Mutating a minibinder against PilZ

The surface of PilZ that this binder covered was a hydrophobic patch formed by a loop and a neighbouring strand, with charged residues around its rim. The target was the pilus assembly protein PilZ from Pseudomonadota, and the binder was a helical miniprotein of 91 residues. Structures and binding outcomes alike were computed from models of the complex, and none was measured.

Target sequence: MKTPSSHSILSVHMPTDDVLHAAYMPFIKRGAIFVPSEASHGLGDEVLVMLQLPDDAAPFPVAGTVVWITPPGAGDGRAAGVGVQFDARDDNARRRIEACLARFAGSERPTQTL

Starting binder: SEEEAVERLLEIYRKLYEKLKGEYKRYPETEQEEENYRVLLENLSDDAEKILRFAEDVLRKMENGEGLILDLLIATRFIRRILREKYGVKV

The predicted pose of the binder on its target:
Amino acid sequence: MKTPSSHSILSVHMPTDDVLHAAYMPFIKRGAIFVPSEASHGLGDEVLVMLQLPDDAAPFPVAGTVVWITPPGAGDGRAAGVGVQFDARDDNARRRIEACLARFAGSERPTQTL
Amino acid sequence: SEEEAVERLLEIYRKLYEKLKGEYKRYPETEQEEENYRVLLENLSDDAEKILRFAEDVLRKMENGEGLILDLLIATRFIRRILREKYGVKV
Repeated sequence: MKTPSSHSILSVHMPTDDVLHAAYMPFIKRGAIFVPSEASHGLGDEVLVMLQLPDDAAPFPVAGTVVWITPPGAGDGRAAGVGVQFDARDDNARRRIEACLARFAGSERPTQTL
Repeated sequence: SEEEAVERLLEIYRKLYEKLKGEYKRYPETEQEEENYRVLLENLSDDAEKILRFAEDVLRKMENGEGLILDLLIATRFIRRILREKYGVKV
């Protein structure tokens, strides 16, 4: 039985590049972002994420698919939530996140001597 | 260069594998963890630098006592897959 669509809307604010870096999942095709949530989701669920980046005054919508679930109480110190893989037709979120993180990586890049 | 990338991947793989040998226990412990792992592998990026960075973060966390054995398993499998499928390295 299908429910009416558009009920899987998640909101997340990344107040700093550090928080964004911790939430971003670059190892997933097209990129993904971890969104803390107590809501129940299944792998493969389609969701809309209202994502607010550092320095942005307002969030923007990002369509994606749930590819990771951290349930309540499952990981020591990990917040419950979901990893949302960005939709193939929308590369905007990935590009914007990576631009933010390029500033972060440049400021924290280790020396080449290591 | 491709040779430098392979060397970096192999170095990280060895470090991950050594920690895994000494620390692995039961994983996955739940059906959710098993499904997460399967879905993650199906959606793995083939960009070696992105995978390398993830693995380096995992190693750093493990050295600081903050890491999870699940993350270690995932990172080890990611690096192995990239070495095998992108670079043809036998690991």

The binder's second helix lay along the target's V67, W68 and I69, while binder residues L40, S45, I51, F54 and F78 gathered around the target's F27. Each candidate was made from the working design, meaning the best one so far, and was compared with it.

The first candidate was N43→D/L68→V. Binder N43 made a backbone hydrogen bond with target K29 and a hydrogen bond with Q85, while binder L68 only grazed target R78. Predicted affinity fell sharply, and the complex could not be modelled with confidence. Aspartate lacks asparagine's side-chain hydrogen bond donor and adds a charge, which may have suited the site poorly, but neither mutation was tested alone.

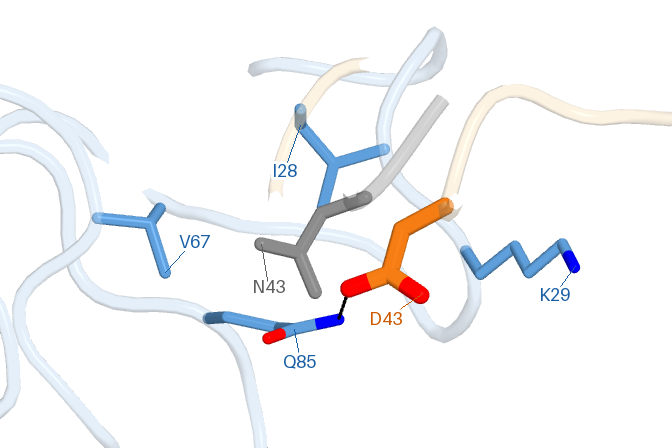
N43→D near the target's I28, K29, V67 and Q85, with the old side chain in gray, the new one in orange and target residues in blue. Each close-up shows one of several predicted models, with close polar atoms joined by dashes; the description keeps to bonds found in a majority of the models.

Next came S45→F/L68→Q. The loop residue S45 rested on target F27 and shared a backbone hydrogen bond with it, and L68 was again just brushing target R78. The calculation disfavored the pair. F45 kept the backbone bond and reached target P26, and Q68 hydrogen-bonded to R78, but binder K50 lost its hold on the target's P26 and E98. The new ring may have displaced the lysine.

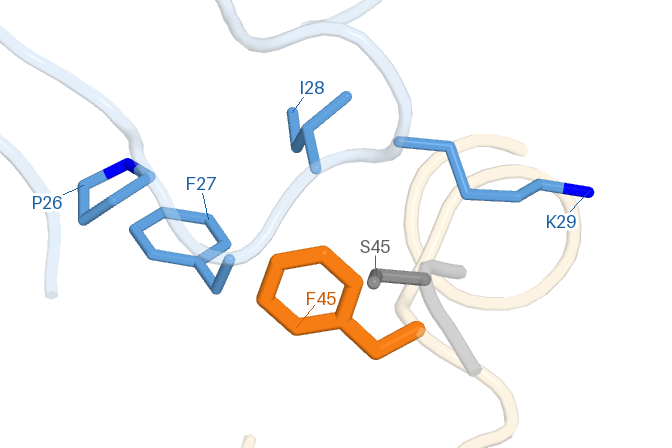
S45→F beside the target's P26, F27, I28 and K29.

K50→E/R53→H changed the third helix. K50 lay against target P26 and formed a salt bridge with E98, despite the nearby positive R94, whereas R53 had no lasting target contact. The predicted effect was strongly negative. The binder shifted, E50 hardly reached the target, and binder F54 came off target F27. A glutamate could be repelled by E98, though the histidine might equally have been responsible.

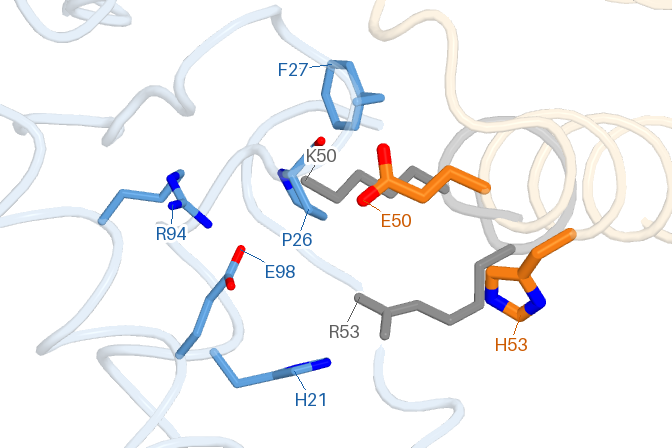
K50→E/R53→H with the target's H21, P26, F27, R94 and E98.

R53→H was then tried alone, at a position that stood clear of the target. It was predicted to be very harmful. H53 made no steady contact either, yet the binder moved, setting its A48 on target F27 and pulling K50 from P26 and E98. The contacts did not explain why. The previous candidate's loss therefore could not be pinned on K50→E.

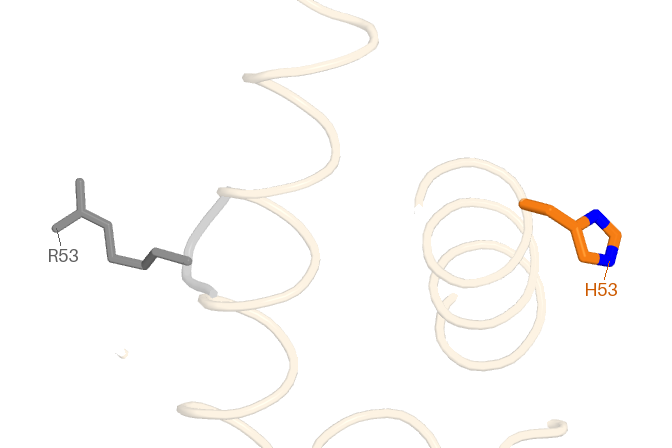
R53→H, with the old binder laid onto the new pose and no target residue close enough to draw.

V39→K replaced a second-helix valine that sat on target V67. Predicted affinity fell. The lysine still touched V67 and also reached target L43, but it probably paid for bringing a charge between hydrophobic side chains with no acidic partner.

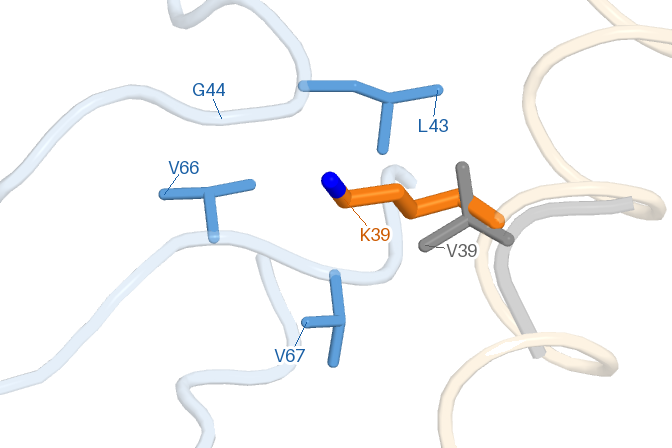
V39→K among the target's L43, G44, V66 and V67.

In E35→D/R53→H, the glutamate had only skimmed target L43 and the arginine had no steady partner. This combination was disfavored by the calculation. D35 skimmed L43 too, while the binder shifted and K50 lost its contacts, as with R53→H alone. That resemblance suggested the histidine was the cause, although the predicted loss was smaller this time.

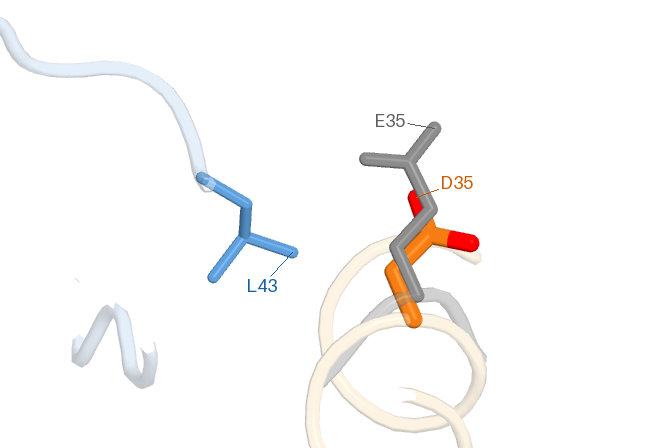
E35→D next to the target's L43.

S45→W put the largest side chain in place of the serine that bonded to target F27. Predicted affinity dropped steeply, and no reliable pose emerged. The indole may have been too bulky for a place where the two backbones met.

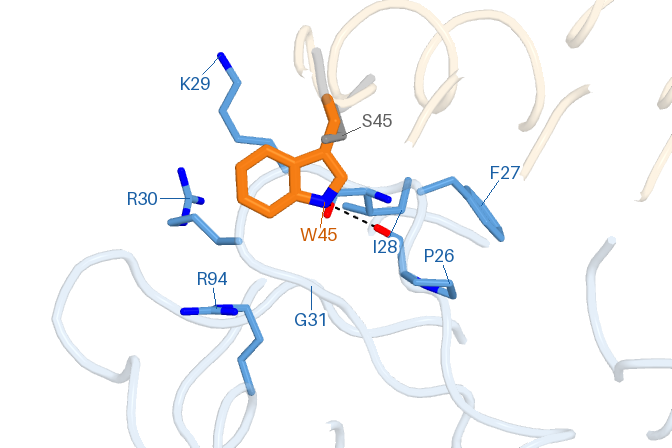
S45→W with the target's P26 to G31 and R94.

F54→R exchanged a third-helix ring that leaned on target F27 for a long, charged side chain. Predicted affinity rose, and this became the working design. R54 lay along the target's P26, F27 and L114 and hydrogen-bonded to the backbones of Y24 and L114. Binder D71 and F78 also gained contact with L114, the target's C-terminal residue. Arginine's stem apparently preserved the packing while its tip tied the target's tail to the loop.

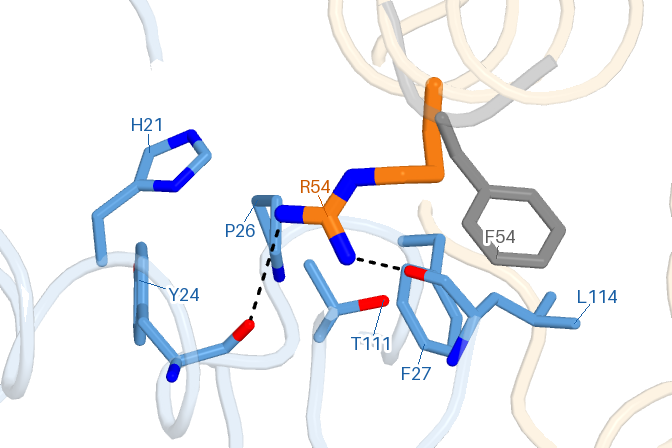
F54→R with the target's H21, Y24, P26, F27, T111 and L114.

S45→V made a smaller change to the serine beside target F27. The predicted effect was large and negative, with no trustworthy placement of the binder. Valine branches close to the backbone and may have strained the loop. Since phenylalanine and tryptophan had also appeared in disfavored candidates, the position seemed to need something small or polar.

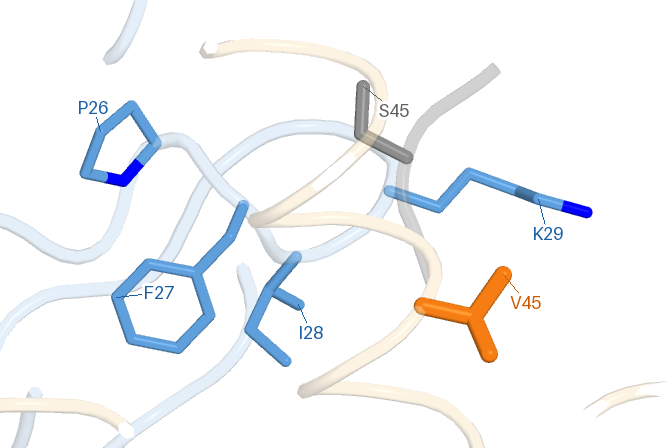
S45→V near the target's P26 to K29, with the variant laid onto the earlier design's pose.

R54→I removed the arginine that bridged the target's Y24 and L114 and lay on P26 and F27. The calculation strongly disfavored it. I54 made no steady contact, and as the binder shifted, its L40 left target W68 and its K50 left P26. Isoleucine was probably too short, and its side chain could form no hydrogen bonds.

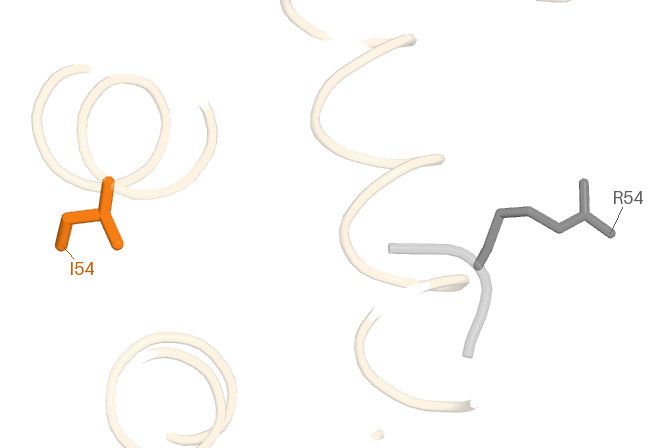
R54→I, with the old binder laid onto the new pose and no target residue within drawing range.

D71→S/I74→T altered the fourth helix, where D71 formed a salt bridge with target R78 and both residues touched target L114. Predicted affinity fell a long way. Neither replacement kept a steady contact, and the binder moved. Losing the charge and losing the hydrophobic bulk were both plausible causes, and this candidate could not separate them.

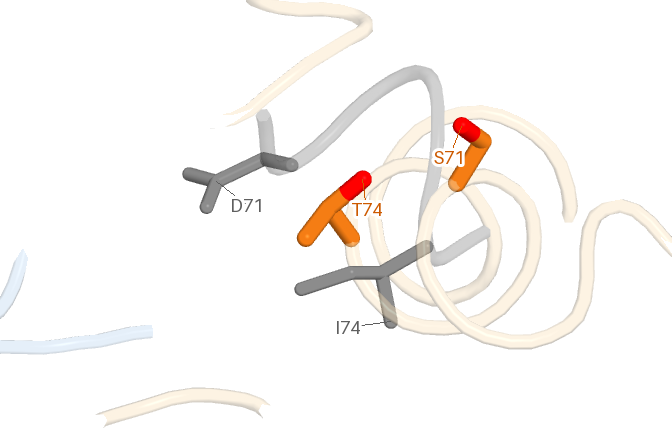
D71→S/I74→T, with the old binder laid onto the new pose and no target residue near enough to show.

L44→F enlarged a loop residue that lightly touched the target's F27 and K29. It was predicted to be harmful. The ring added a glancing contact with target I28 but found no firm packing, and the contacts gave no clear reason for the loss.

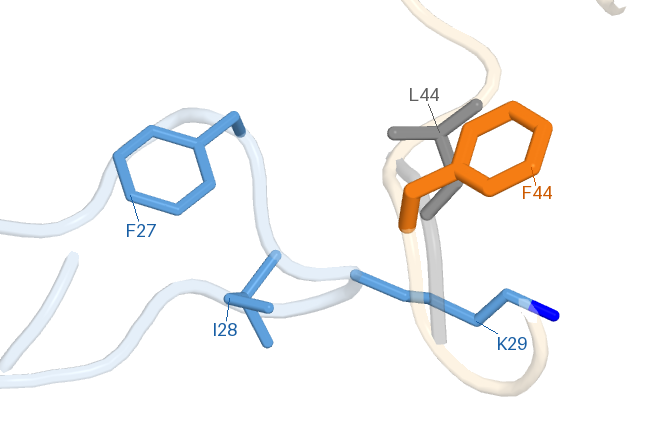
L44→F near the target's F27, I28 and K29.

E29→K/L68→K placed lysines in separate binder loops. E29 had no steady target contact, while L68 by now rested on the target's D76 and R78. The calculation favored the pair, and both were carried forward. K68 formed a salt bridge with D76, although it also sat near the positive R78, and binder K29 stayed clear of the target. The salt bridge was the most visible explanation, but the mutations were not isolated, and the more positive overall charge could have contributed.

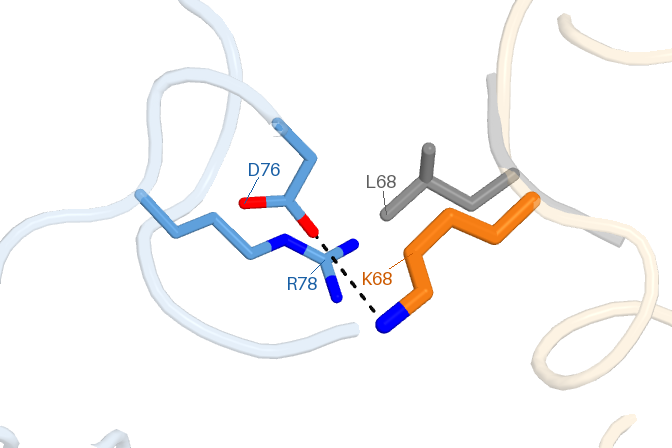
L68→K with the target's D76 and R78.

E23→D/F78→L shortened a loop residue with no steady target contact and a fourth-helix residue that lay on the target's F27 and L114. The predicted effect was positive, making this the working design. D23 remained away from the target, and L78 only brushed L114. Binder Y37 and L40 left target W68, but V39 reached target L43, and binder R60 gained a salt bridge with E108 and a hydrogen bond to the backbone of S107. The smaller leucine may have let the partners settle differently, though neither mutation could be credited alone.

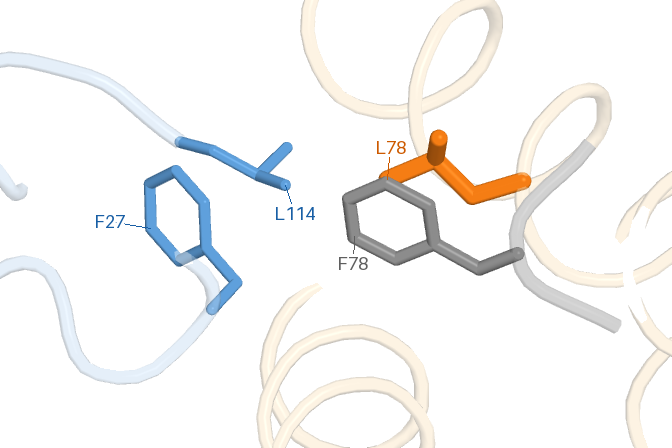
F78→L beside the target's F27 and L114.

N43→V/R54→F swapped polar residues for hydrophobic ones. N43 hydrogen-bonded to the target's K29 and Q85, and R54 to its Y24 and L114. Predicted affinity fell heavily. V43 kept the backbone bond to K29 and nestled against the target's I28, V67 and Q85, but lost the hydrogen bond to Q85, while F54 touched only F27. The binder shifted, and its R60 and K61 lost their bonds to the backbone of the target's tail. Undoing F54→R probably explained part of this, leaving the valine's share unknown.

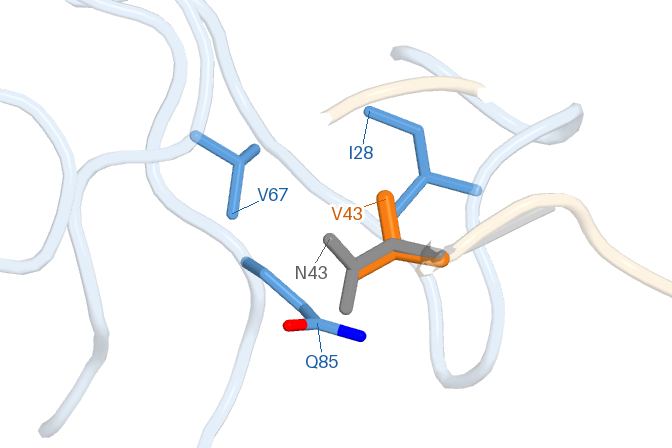
N43→V with the target's I28, V67 and Q85.

D71→L changed only the aspartate that paired with target R78 and touched L114. It was predicted to do severe harm. The leucine made no steady contact, and the binder adopted a different pose. Together with the earlier serine candidate, this suggested that the salt bridge helped fix the binder's orientation.

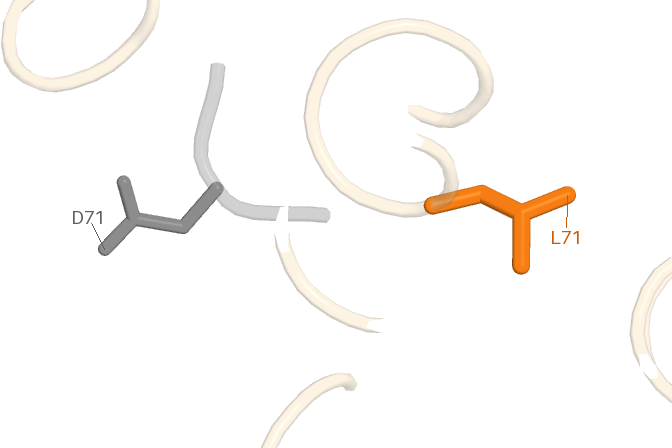
D71→L, with the old binder laid onto the new pose and no target residue close enough to appear.

L70→D put an acid at the neighbouring helix position, where the leucine had no steady target contact. The calculation came out strongly against it. D70 pressed against the like-charged target D76, while binder K68 lost contact with R78 and binder R60 lost its bond to S107. Charge repulsion was a likely cause, perhaps compounded by weaker packing within the binder.

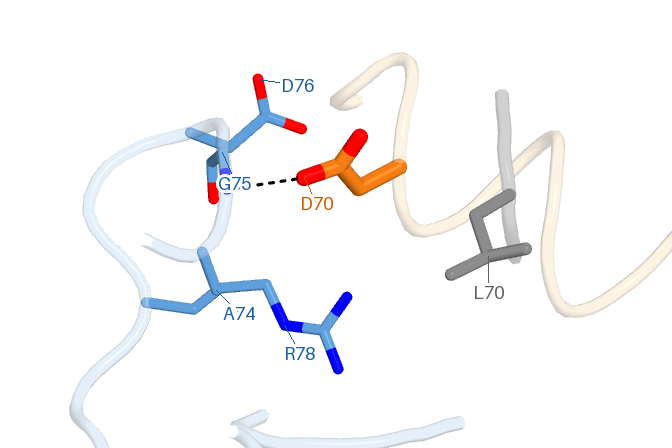
L70→D with the target's A74, G75, D76 and R78.

The best design overall carried E23→D/E29→K/F54→R/L68→K/F78→L. Its predicted affinity was far above that of the starting binder, and its interface was modelled with confidence.

Final binder: SEEEAVERLLEIYRKLYEKLKGDYKRYPKTEQEEENYRVLLENLSDDAEKILRRAEDVLRKMENGEGKILDLLIATRLIRRILREKYGVKV

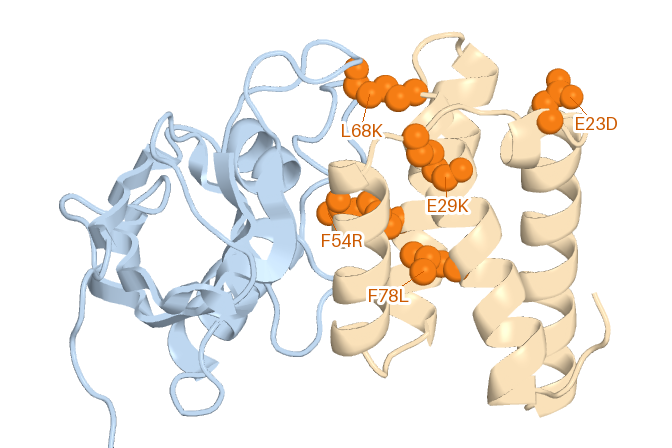
The whole final complex, with the target in pale blue, the binder in pale orange and the side chains that differ from the start as orange spheres.

The predictions favored a binder with hydrophobic packing at the centre and well-placed polar groups around it. Binder L40 and I51 covered target F27, V39 lay on L43 and V67, and Q32 and N36 followed the strand at W68 and I69. The binder's N43 and small S45 held the backbone of the target's loop. Position 54 did best with arginine, which could both lie on P26 and F27 and bond to the backbones of Y24 and L114.

At the rim, the favored design paired binder D71 with target R78, K50 with E98 and R60 with E108. It also placed K68 by target D76 and I74 on L114, and had leucine at 78, although K68 and L78 each arrived with a second mutation. The calculations argued against larger hydrophobic residues at binder positions 44 and 45, lysine at 39, hydrophobic replacements for R54, loss of the acid at 71, and an acid at 70 facing target D76. They also favored keeping R53 over histidine, even though it made no steady contact with the target.